Tuning a minibinder against an Amphibacillus DNA repair methyltransferase

An asparagine with its backbone open to hydrogen bonding marked the site on the target, methylated-DNA--[protein]-cysteine S-methyltransferase from Amphibacillus. It lay on a strand beside a helix bearing both charged and small nonpolar side chains. Every structure and outcome described here was computed, and none was measured in a laboratory.

Target sequence: MSQTMIHYTTINIQDYQLTLYKTKHGLTLIETDIDRANHFADNWFKKRFNHFQLIQNDQLFVAETEQLVKYFAGELKTFDFAIDQKGTDFQKNVWRYLQDIPYGETLSYSELAQRMNRPTATRAVSRAIGQNPLLIVVPCHRVIGKNNKLTGFRSGLALKQALLNIEKSDHEKS

Starting binder, 81 residues: MSPEERFVDEIIELAEEAASLSDDEEAEERLRGVVVAYFTQGGPREVQRRVARRAARDPKVKELLKRFGFYGVFVKLLLAD

Folding the sequences together gives this model.
Amino acid sequence: MSQTMIHYTTINIQDYQLTLYKTKHGLTLIETDIDRANHFADNWFKKRFNHFQLIQNDQLFVAETEQLVKYFAGELKTFDFAIDQKGTDFQKNVWRYLQDIPYGETLSYSELAQRMNRPTATRAVSRAIGQNPLLIVVPCHRVIGKNNKLTGFRSGLALKQALLNIEKSDHEKS
Amino acid sequence: MSPEERFVDEIIELAEEAASLSDDEEAEERLRGVVVAYFTQGGPREVQRRVARRAARDPKVKELLKRFGFYGVFVKLLLAD
């Protein structure tokens, strides 16, 4: 049985340390230092791959690193590198609808569920949003609670607020 | 030599070499490599900011970053505050 090769790198942007993981098909997990303190990646990969090996390879992430750096600087609005989303069909569907939320815009959880034609599934949609493996790149931060209050974000509300601030400031400049 | 001094020297060397390069694509690719190394190996934010401030004071480094569209990144992420 062949072993799946998972490459990773760790980058430091501002106050955030991000570990990026990719398969041969593309970026598959972004792990913050909060996630890493909780062994999130080990558990995540074990649930999805029978046999795998984690190999550090900074050189494989030049495109992803450049785009994330430019995003944090407010100079990039969309990512164009390949991603490899692992999840259930329902999760992937939710994450697909997240990617349709334009840069600088936000929705409520119920509004996203309505767009999916699943208005009675808001709790399940909210859970799938919280399980997004590709923070920042798949924009779960663009879904917020009532009255623009921040709720739920896998890696803490400080990062979620920072991402929203980046997108709001750039929006005002246009 | 500290990692900070090493990064400054590497960027200055790149800026001097780029003045002699005839292929903008080659110079841009090498700059991407330095930028990527900076964010993977540059350490915590305060170290990165100190290194960036020193590097950006060199006129050749400043022109290199502007020429290839990285100066805005440095200003917003590393030089501000």

Residues below belong to the binder unless assigned to the target. From helix 2, Phe39 made a backbone hydrogen bond with that asparagine, target Asn12, while Val36 rested on target Val62 and Thr65. Helix 3 reached the target loop around Asp15, and helix 5 covered target Val69, Lys70 and Ala73. Each variant was built on, and compared with, the best design so far, called the baseline.

The first mutation, p.Gln41Lys, gave a predicted gain and was kept. Both side chains at this helix 2 position only grazed target Asp58. A positive charge may have suited that acidic neighbor, although no salt bridge appeared.

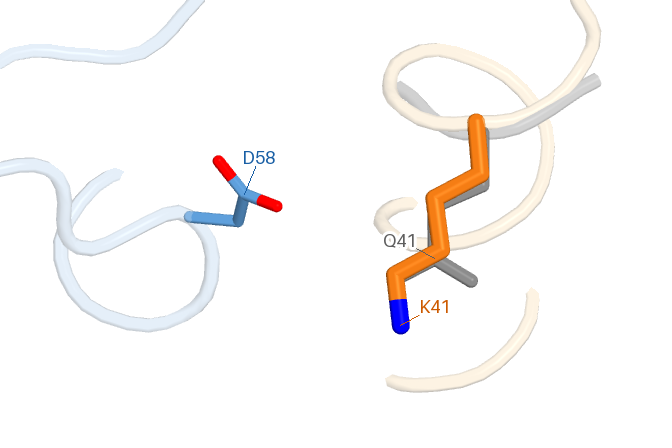
The p.Gln41Lys mutation near target Asp58, with the old side chain gray, the new one orange and the target blue. Throughout, dashed lines are the polar contacts of just the one model drawn; the description keeps to bonds found in a majority of the models.

Combining p.Phe39Val with p.Leu77Trp caused a large predicted loss. Val39 kept the backbone bond to target Asn12 but leaned on target Ile11 instead of Val69. In helix 5, Trp77 retained target Gln14 while giving up leucine's contacts with target Val69, Phe72 and Ala73. Either mutation could have hurt by uncovering the target helix.

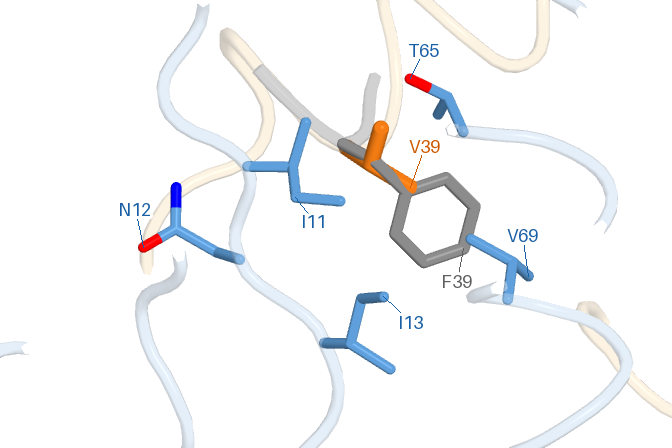
The p.Phe39Val mutation with target Ile11, Asn12 and Val69.

Together, p.Gly43Leu, p.Gln48Arg, p.Gly69Glu and p.Ala80Ser produced a predicted gain, and all four entered the baseline. Position 48, in helix 3, traded a hydrogen bond to the target Asn12 backbone for a salt bridge with target Asp15. The other three sat in loops and had little or no target contact. The new charge pair was a plausible cause, but was not tested alone.

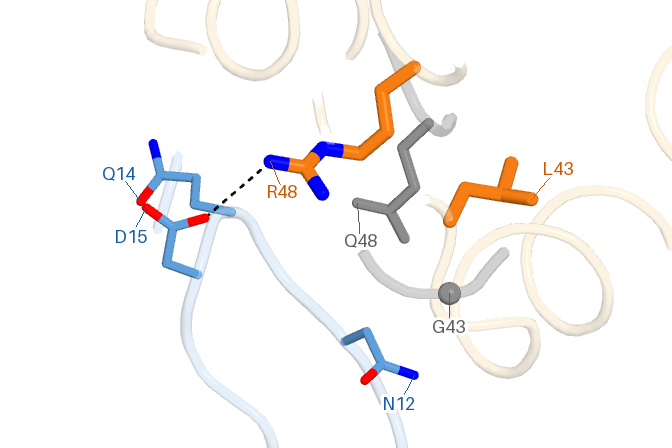
The p.Gln48Arg and p.Gly43Leu mutations with target Asn12, Gln14 and Asp15.

With p.Arg32Phe, p.Ala37Gly, p.Phe39Lys and p.Ser80Ala came a large predicted loss, and the binder could not be placed reliably. Phenylalanine could not reproduce the salt bridge from Arg32 to target Glu66, and lysine brought a charge where Phe39 had covered target Val69. Glycine may also have loosened helix 2.

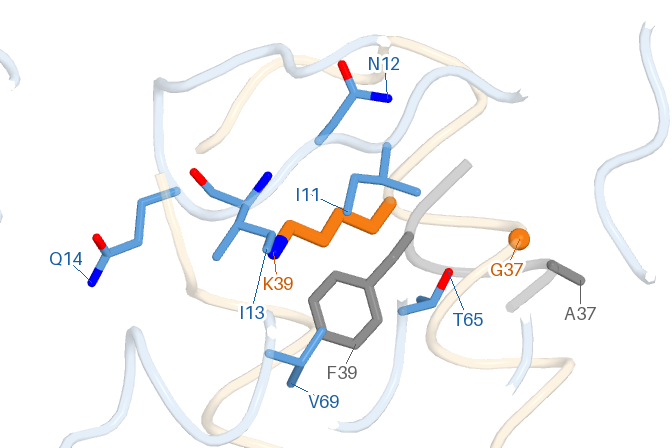
The p.Phe39Lys and p.Ala37Gly mutations overlaid on the baseline pose, with target Asn12, Thr65 and Val69.

The pair p.Glu25Ala and p.Ala56Leu yielded a predicted gain and was carried forward. Neither position, in helices 2 and 3 respectively, held a target contact before or after. Elsewhere, Arg48 acquired a hydrogen bond to the target Gln14 backbone while helix 5 shed some contacts, leaving no clear explanation.

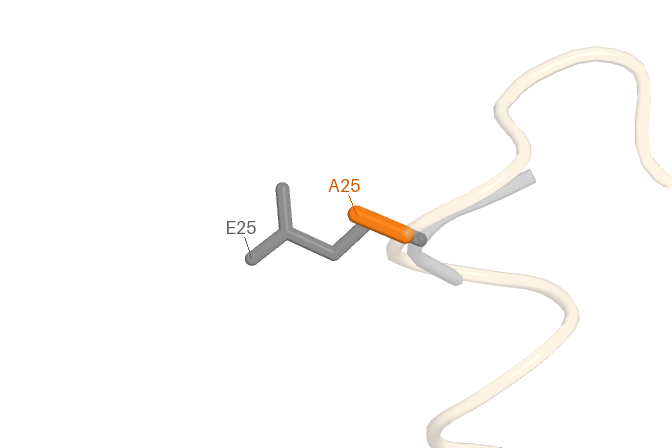
The p.Glu25Ala mutation, with no target residue close enough to draw.

Introducing p.Val36Glu and p.Thr40Ile led to a large predicted loss and no dependable placement. Val36 had nestled among target Asp58, Gln59, Val62 and Thr65, and Thr40 had also touched that aspartate. Glutamate probably suited this partly nonpolar, partly acidic patch poorly, though isoleucine may have contributed.

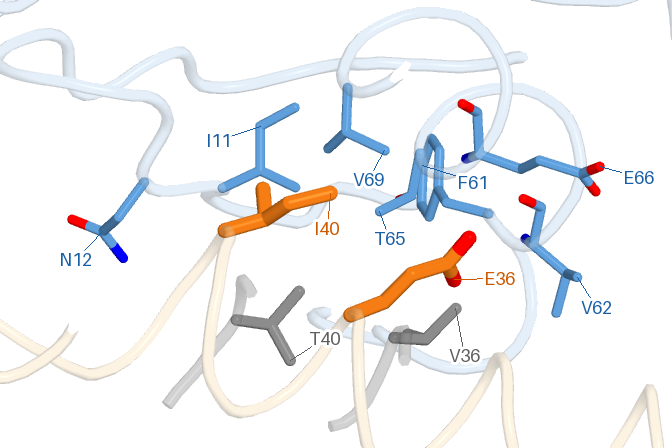
The p.Val36Glu and p.Thr40Ile mutations overlaid on the baseline pose, with target Val62, Thr65 and Glu66.

A variant carrying p.Thr40Ile, p.Glu69His, p.Gly72Ser and p.Val73Glu also showed a large predicted loss, with its docking unresolved. In helix 5, Val73 had lain against target Val69 and Lys70, where burying a carboxylate could be costly. Isoleucine at position 40 was again a suspect, but was not isolated.

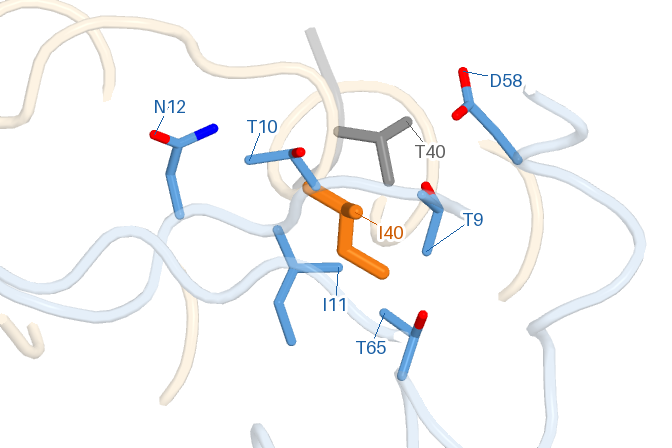
The p.Thr40Ile mutation overlaid on the baseline pose, with target Ile11, Asp58 and Thr65.

On its own, p.Lys76His brought a large predicted loss. This helix 5 position stayed against target Ala73, and histidine even added a hydrogen bond to target Gln14, so the contacts did not explain the result. Lysine's positive charge may have mattered near target Glu75, since histidine is mostly neutral.

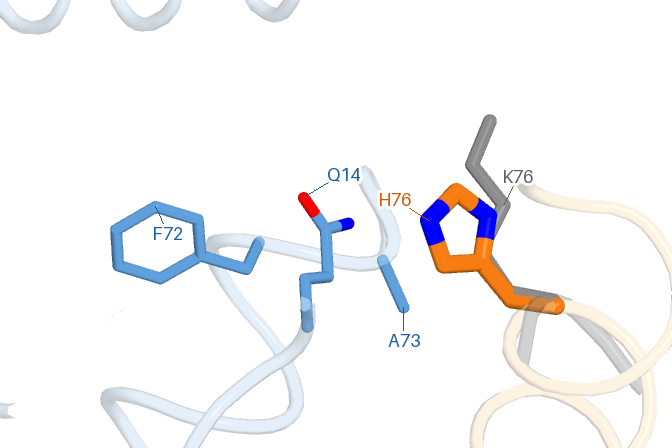
The p.Lys76His mutation with target Gln14, Phe72 and Ala73.

For p.Arg32Lys with p.Phe70Lys, the result was a large predicted loss. Lys32 preserved both the contact with target Val62 and the salt bridge with target Glu66. Binder position 70, however, lost its hold on target Glu66 and Lys70, and nearby Val73 and Lys76 lost contacts too. Removing the aromatic ring, and placing a positive charge near a target lysine, seemed the likelier cause.

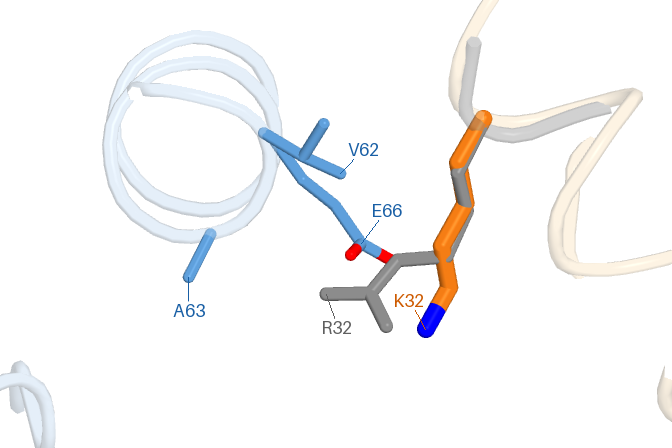
The p.Arg32Lys mutation with target Val62, Ala63 and Glu66.

The single mutation p.Val36Tyr produced a large predicted loss and left the binder without a trustworthy position. Valine had fitted closely against the target helix between Asp58 and Thr65, where there was probably too little room for a tyrosine ring.

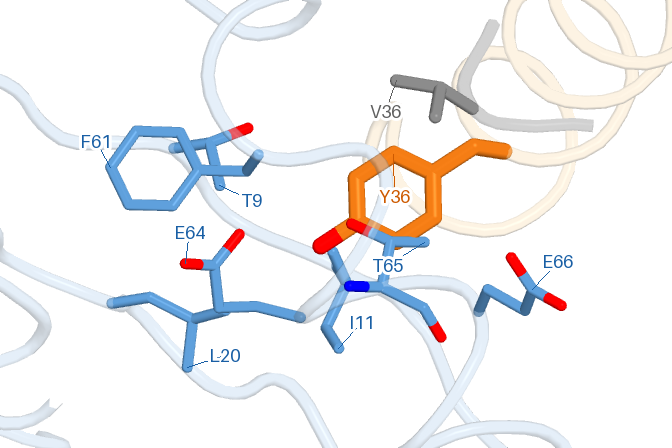
The p.Val36Tyr mutation overlaid on the baseline pose, with target Ile11, Phe61 and Thr65.

Next, p.Leu21Ile and p.Val35Ile delivered a predicted gain and joined the baseline. Neither loop position 21 nor helix 2 position 35 engaged the target before or after. Yet Phe39 now reached target Ile13 and Thr65, and Val73 exchanged target Val69 for Ala73. Repacking within the binder may have adjusted how its interface side chains were presented.

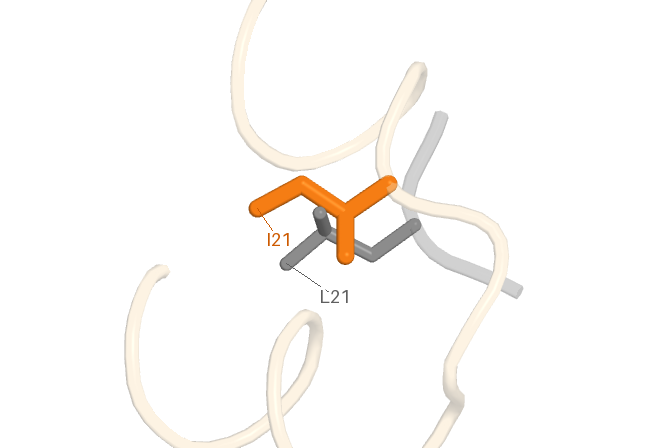
The p.Leu21Ile mutation, with no target residue close enough to draw.

The set p.Arg32Ser, p.Val36Leu, p.Val73Glu and p.Lys76Gly incurred a large predicted loss, with no reliable complex. It removed the side chains that formed salt bridges with target Glu66 and Glu75, enlarged the snug Val36, and put an acid where Val73 had touched target Glu75. Any of these could have been damaging.

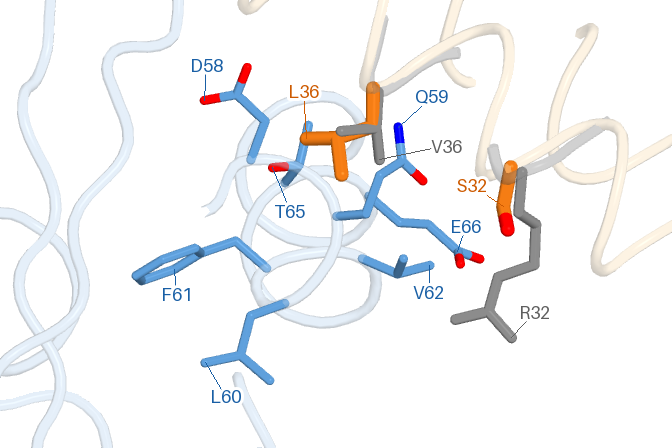
The p.Val36Leu and p.Arg32Ser mutations overlaid on the baseline pose, with target Val62, Thr65 and Glu66.

With p.Arg53Glu, the prediction was essentially unchanged, and the baseline stayed. Neither side chain at this helix 3 position held a target contact, which probably explained the tolerance for a reversed charge. Arg48 lost a hydrogen bond to the target Asn12 backbone at no evident cost.

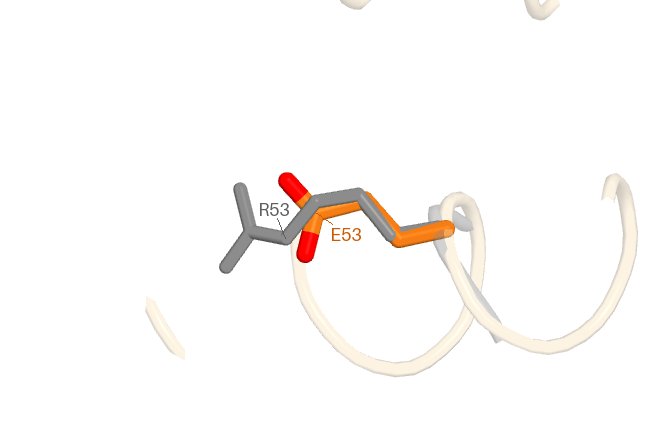
The p.Arg53Glu mutation, with no target residue close enough to draw.

Pairing p.Arg53Glu with p.Gly72Ala likewise made little predicted difference, and neither was kept. Position 53 remained off the interface, while alanine in helix 5 merely brushed target Glu75, as glycine had.

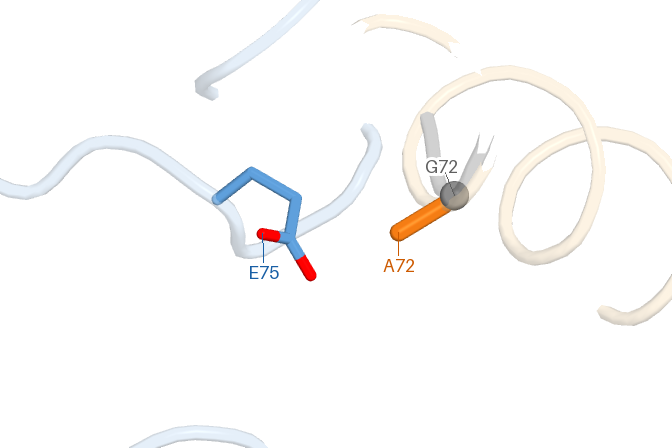
The p.Gly72Ala mutation with target Glu75.

The mutations p.Phe39Leu and p.Arg48Ser resulted in a large predicted loss and uncertain docking. Phe39 had spanned target Ile13, Thr65 and Val69, while Arg48 had hydrogen bonded to the target backbone at Asn12 and Gln14. The smaller replacements presumably lacked that reach, although their effects could not be separated.

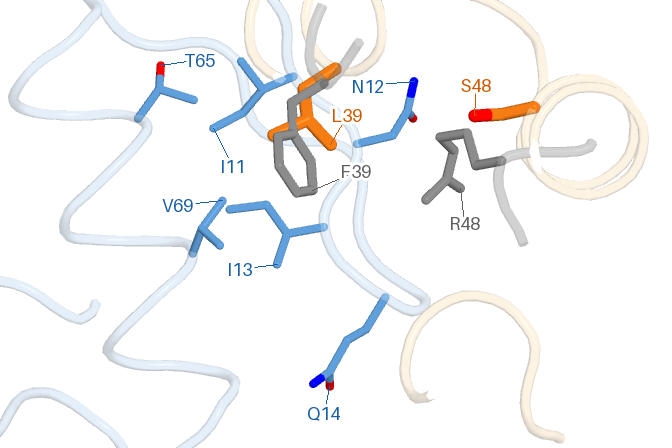
The p.Phe39Leu and p.Arg48Ser mutations with target Asn12, Ile13, Gln14, Thr65 and Val69.

Applying p.Arg32Lys, p.Thr40Asp, p.Glu69Leu and p.Lys76Arg gave a large predicted loss, again without a dependable placement. Positions 32 and 76 kept their charge, though their new shapes might have disturbed the salt bridges. Asp40 introduced an acid where threonine had touched target Asp58, making repulsion a reasonable guess.

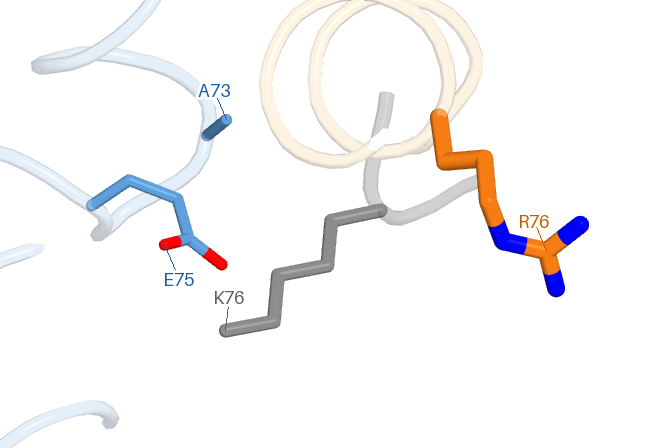
The p.Lys76Arg mutation overlaid on the baseline pose, with target Ala73 and Glu75.

From p.Arg30Met and p.Glu69Gly came a large predicted loss. Position 30, in helix 2, stayed off the interface. Gly69 made a backbone hydrogen bond to target Lys70, which glutamate had only skimmed, but Phe39 lost target Ile13 and Thr65. The harm therefore looked indirect, perhaps arising from a change in how the helices sat.

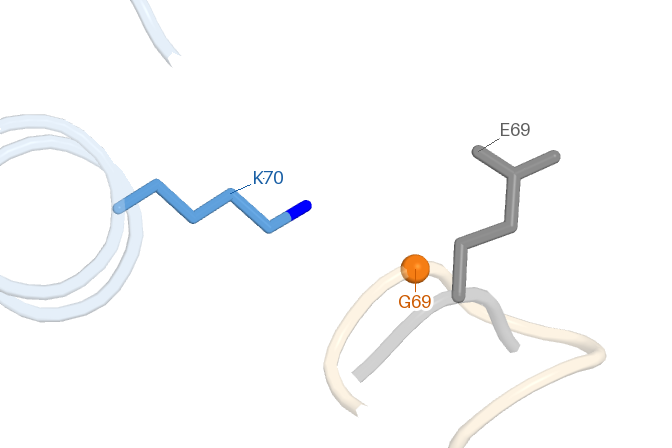
The p.Glu69Gly mutation with target Lys70.

Combining p.Val36Thr and p.Phe39Leu caused a large predicted loss and moved the binder. Thr36 left the patch around target Val62 for glancing contacts with target Ile34, Arg154, Ser155 and Gly156, while Leu39 held none. Adding a hydroxyl and removing a ring probably eroded the nonpolar face of helix 2.

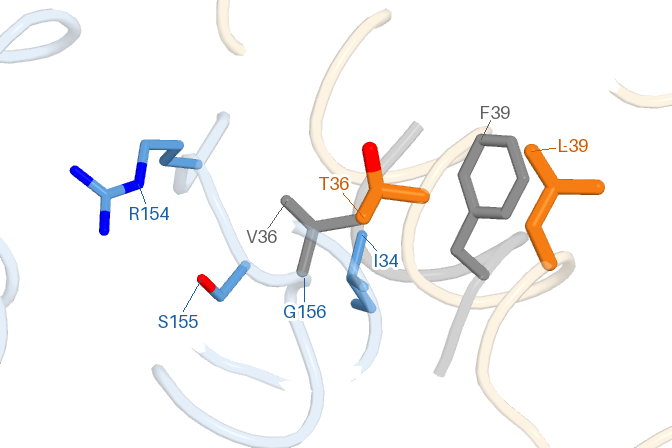
The p.Val36Thr and p.Phe39Leu mutations, with the baseline overlaid on the variant's pose, beside target Ile34, Arg154, Ser155 and Gly156.

The best design was the baseline established by p.Leu21Ile and p.Val35Ile, which also carried p.Glu25Ala, p.Gln41Lys, p.Gly43Leu, p.Gln48Arg, p.Ala56Leu, p.Gly69Glu and p.Ala80Ser. It showed a large predicted gain over the start, with a confidently modelled interface.

Final binder: MSPEERFVDEIIELAEEAASISDDAEAEERLRGVIVAYFTKGLPREVRRRVARRALRDPKVKELLKRFEFYGVFVKLLLSD

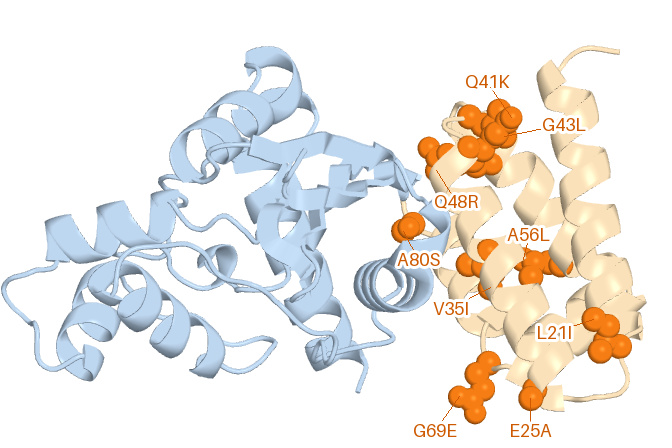
The final complex, with the target pale blue, the binder pale orange and side chains that differ from the start as orange spheres.

For this target, the predictions favored a nonpolar center on helix 2: a compact valine at 36 against target Val62 and Thr65, and a phenylalanine at 39 bridging strand and helix, its backbone bonded to target Asn12. Phe70, Val73 and Leu77 extended the nonpolar cover along the target helix. Around these, the favored design placed long, positive side chains, with Arg32, Arg45 and Lys76 meeting target Glu66, Asp15 and Glu75 respectively, and Arg48 reaching the target backbone. Some gains also came from positions outside the interface.

The predictions argued most directly against tyrosine at 36 and histidine at 76, each tested alone. Combined mutations further suggested avoiding polar residues at 36, smaller or charged ones at 39, isoleucine or aspartate at 40, lysine at 70, glutamate at 73 and tryptophan at 77.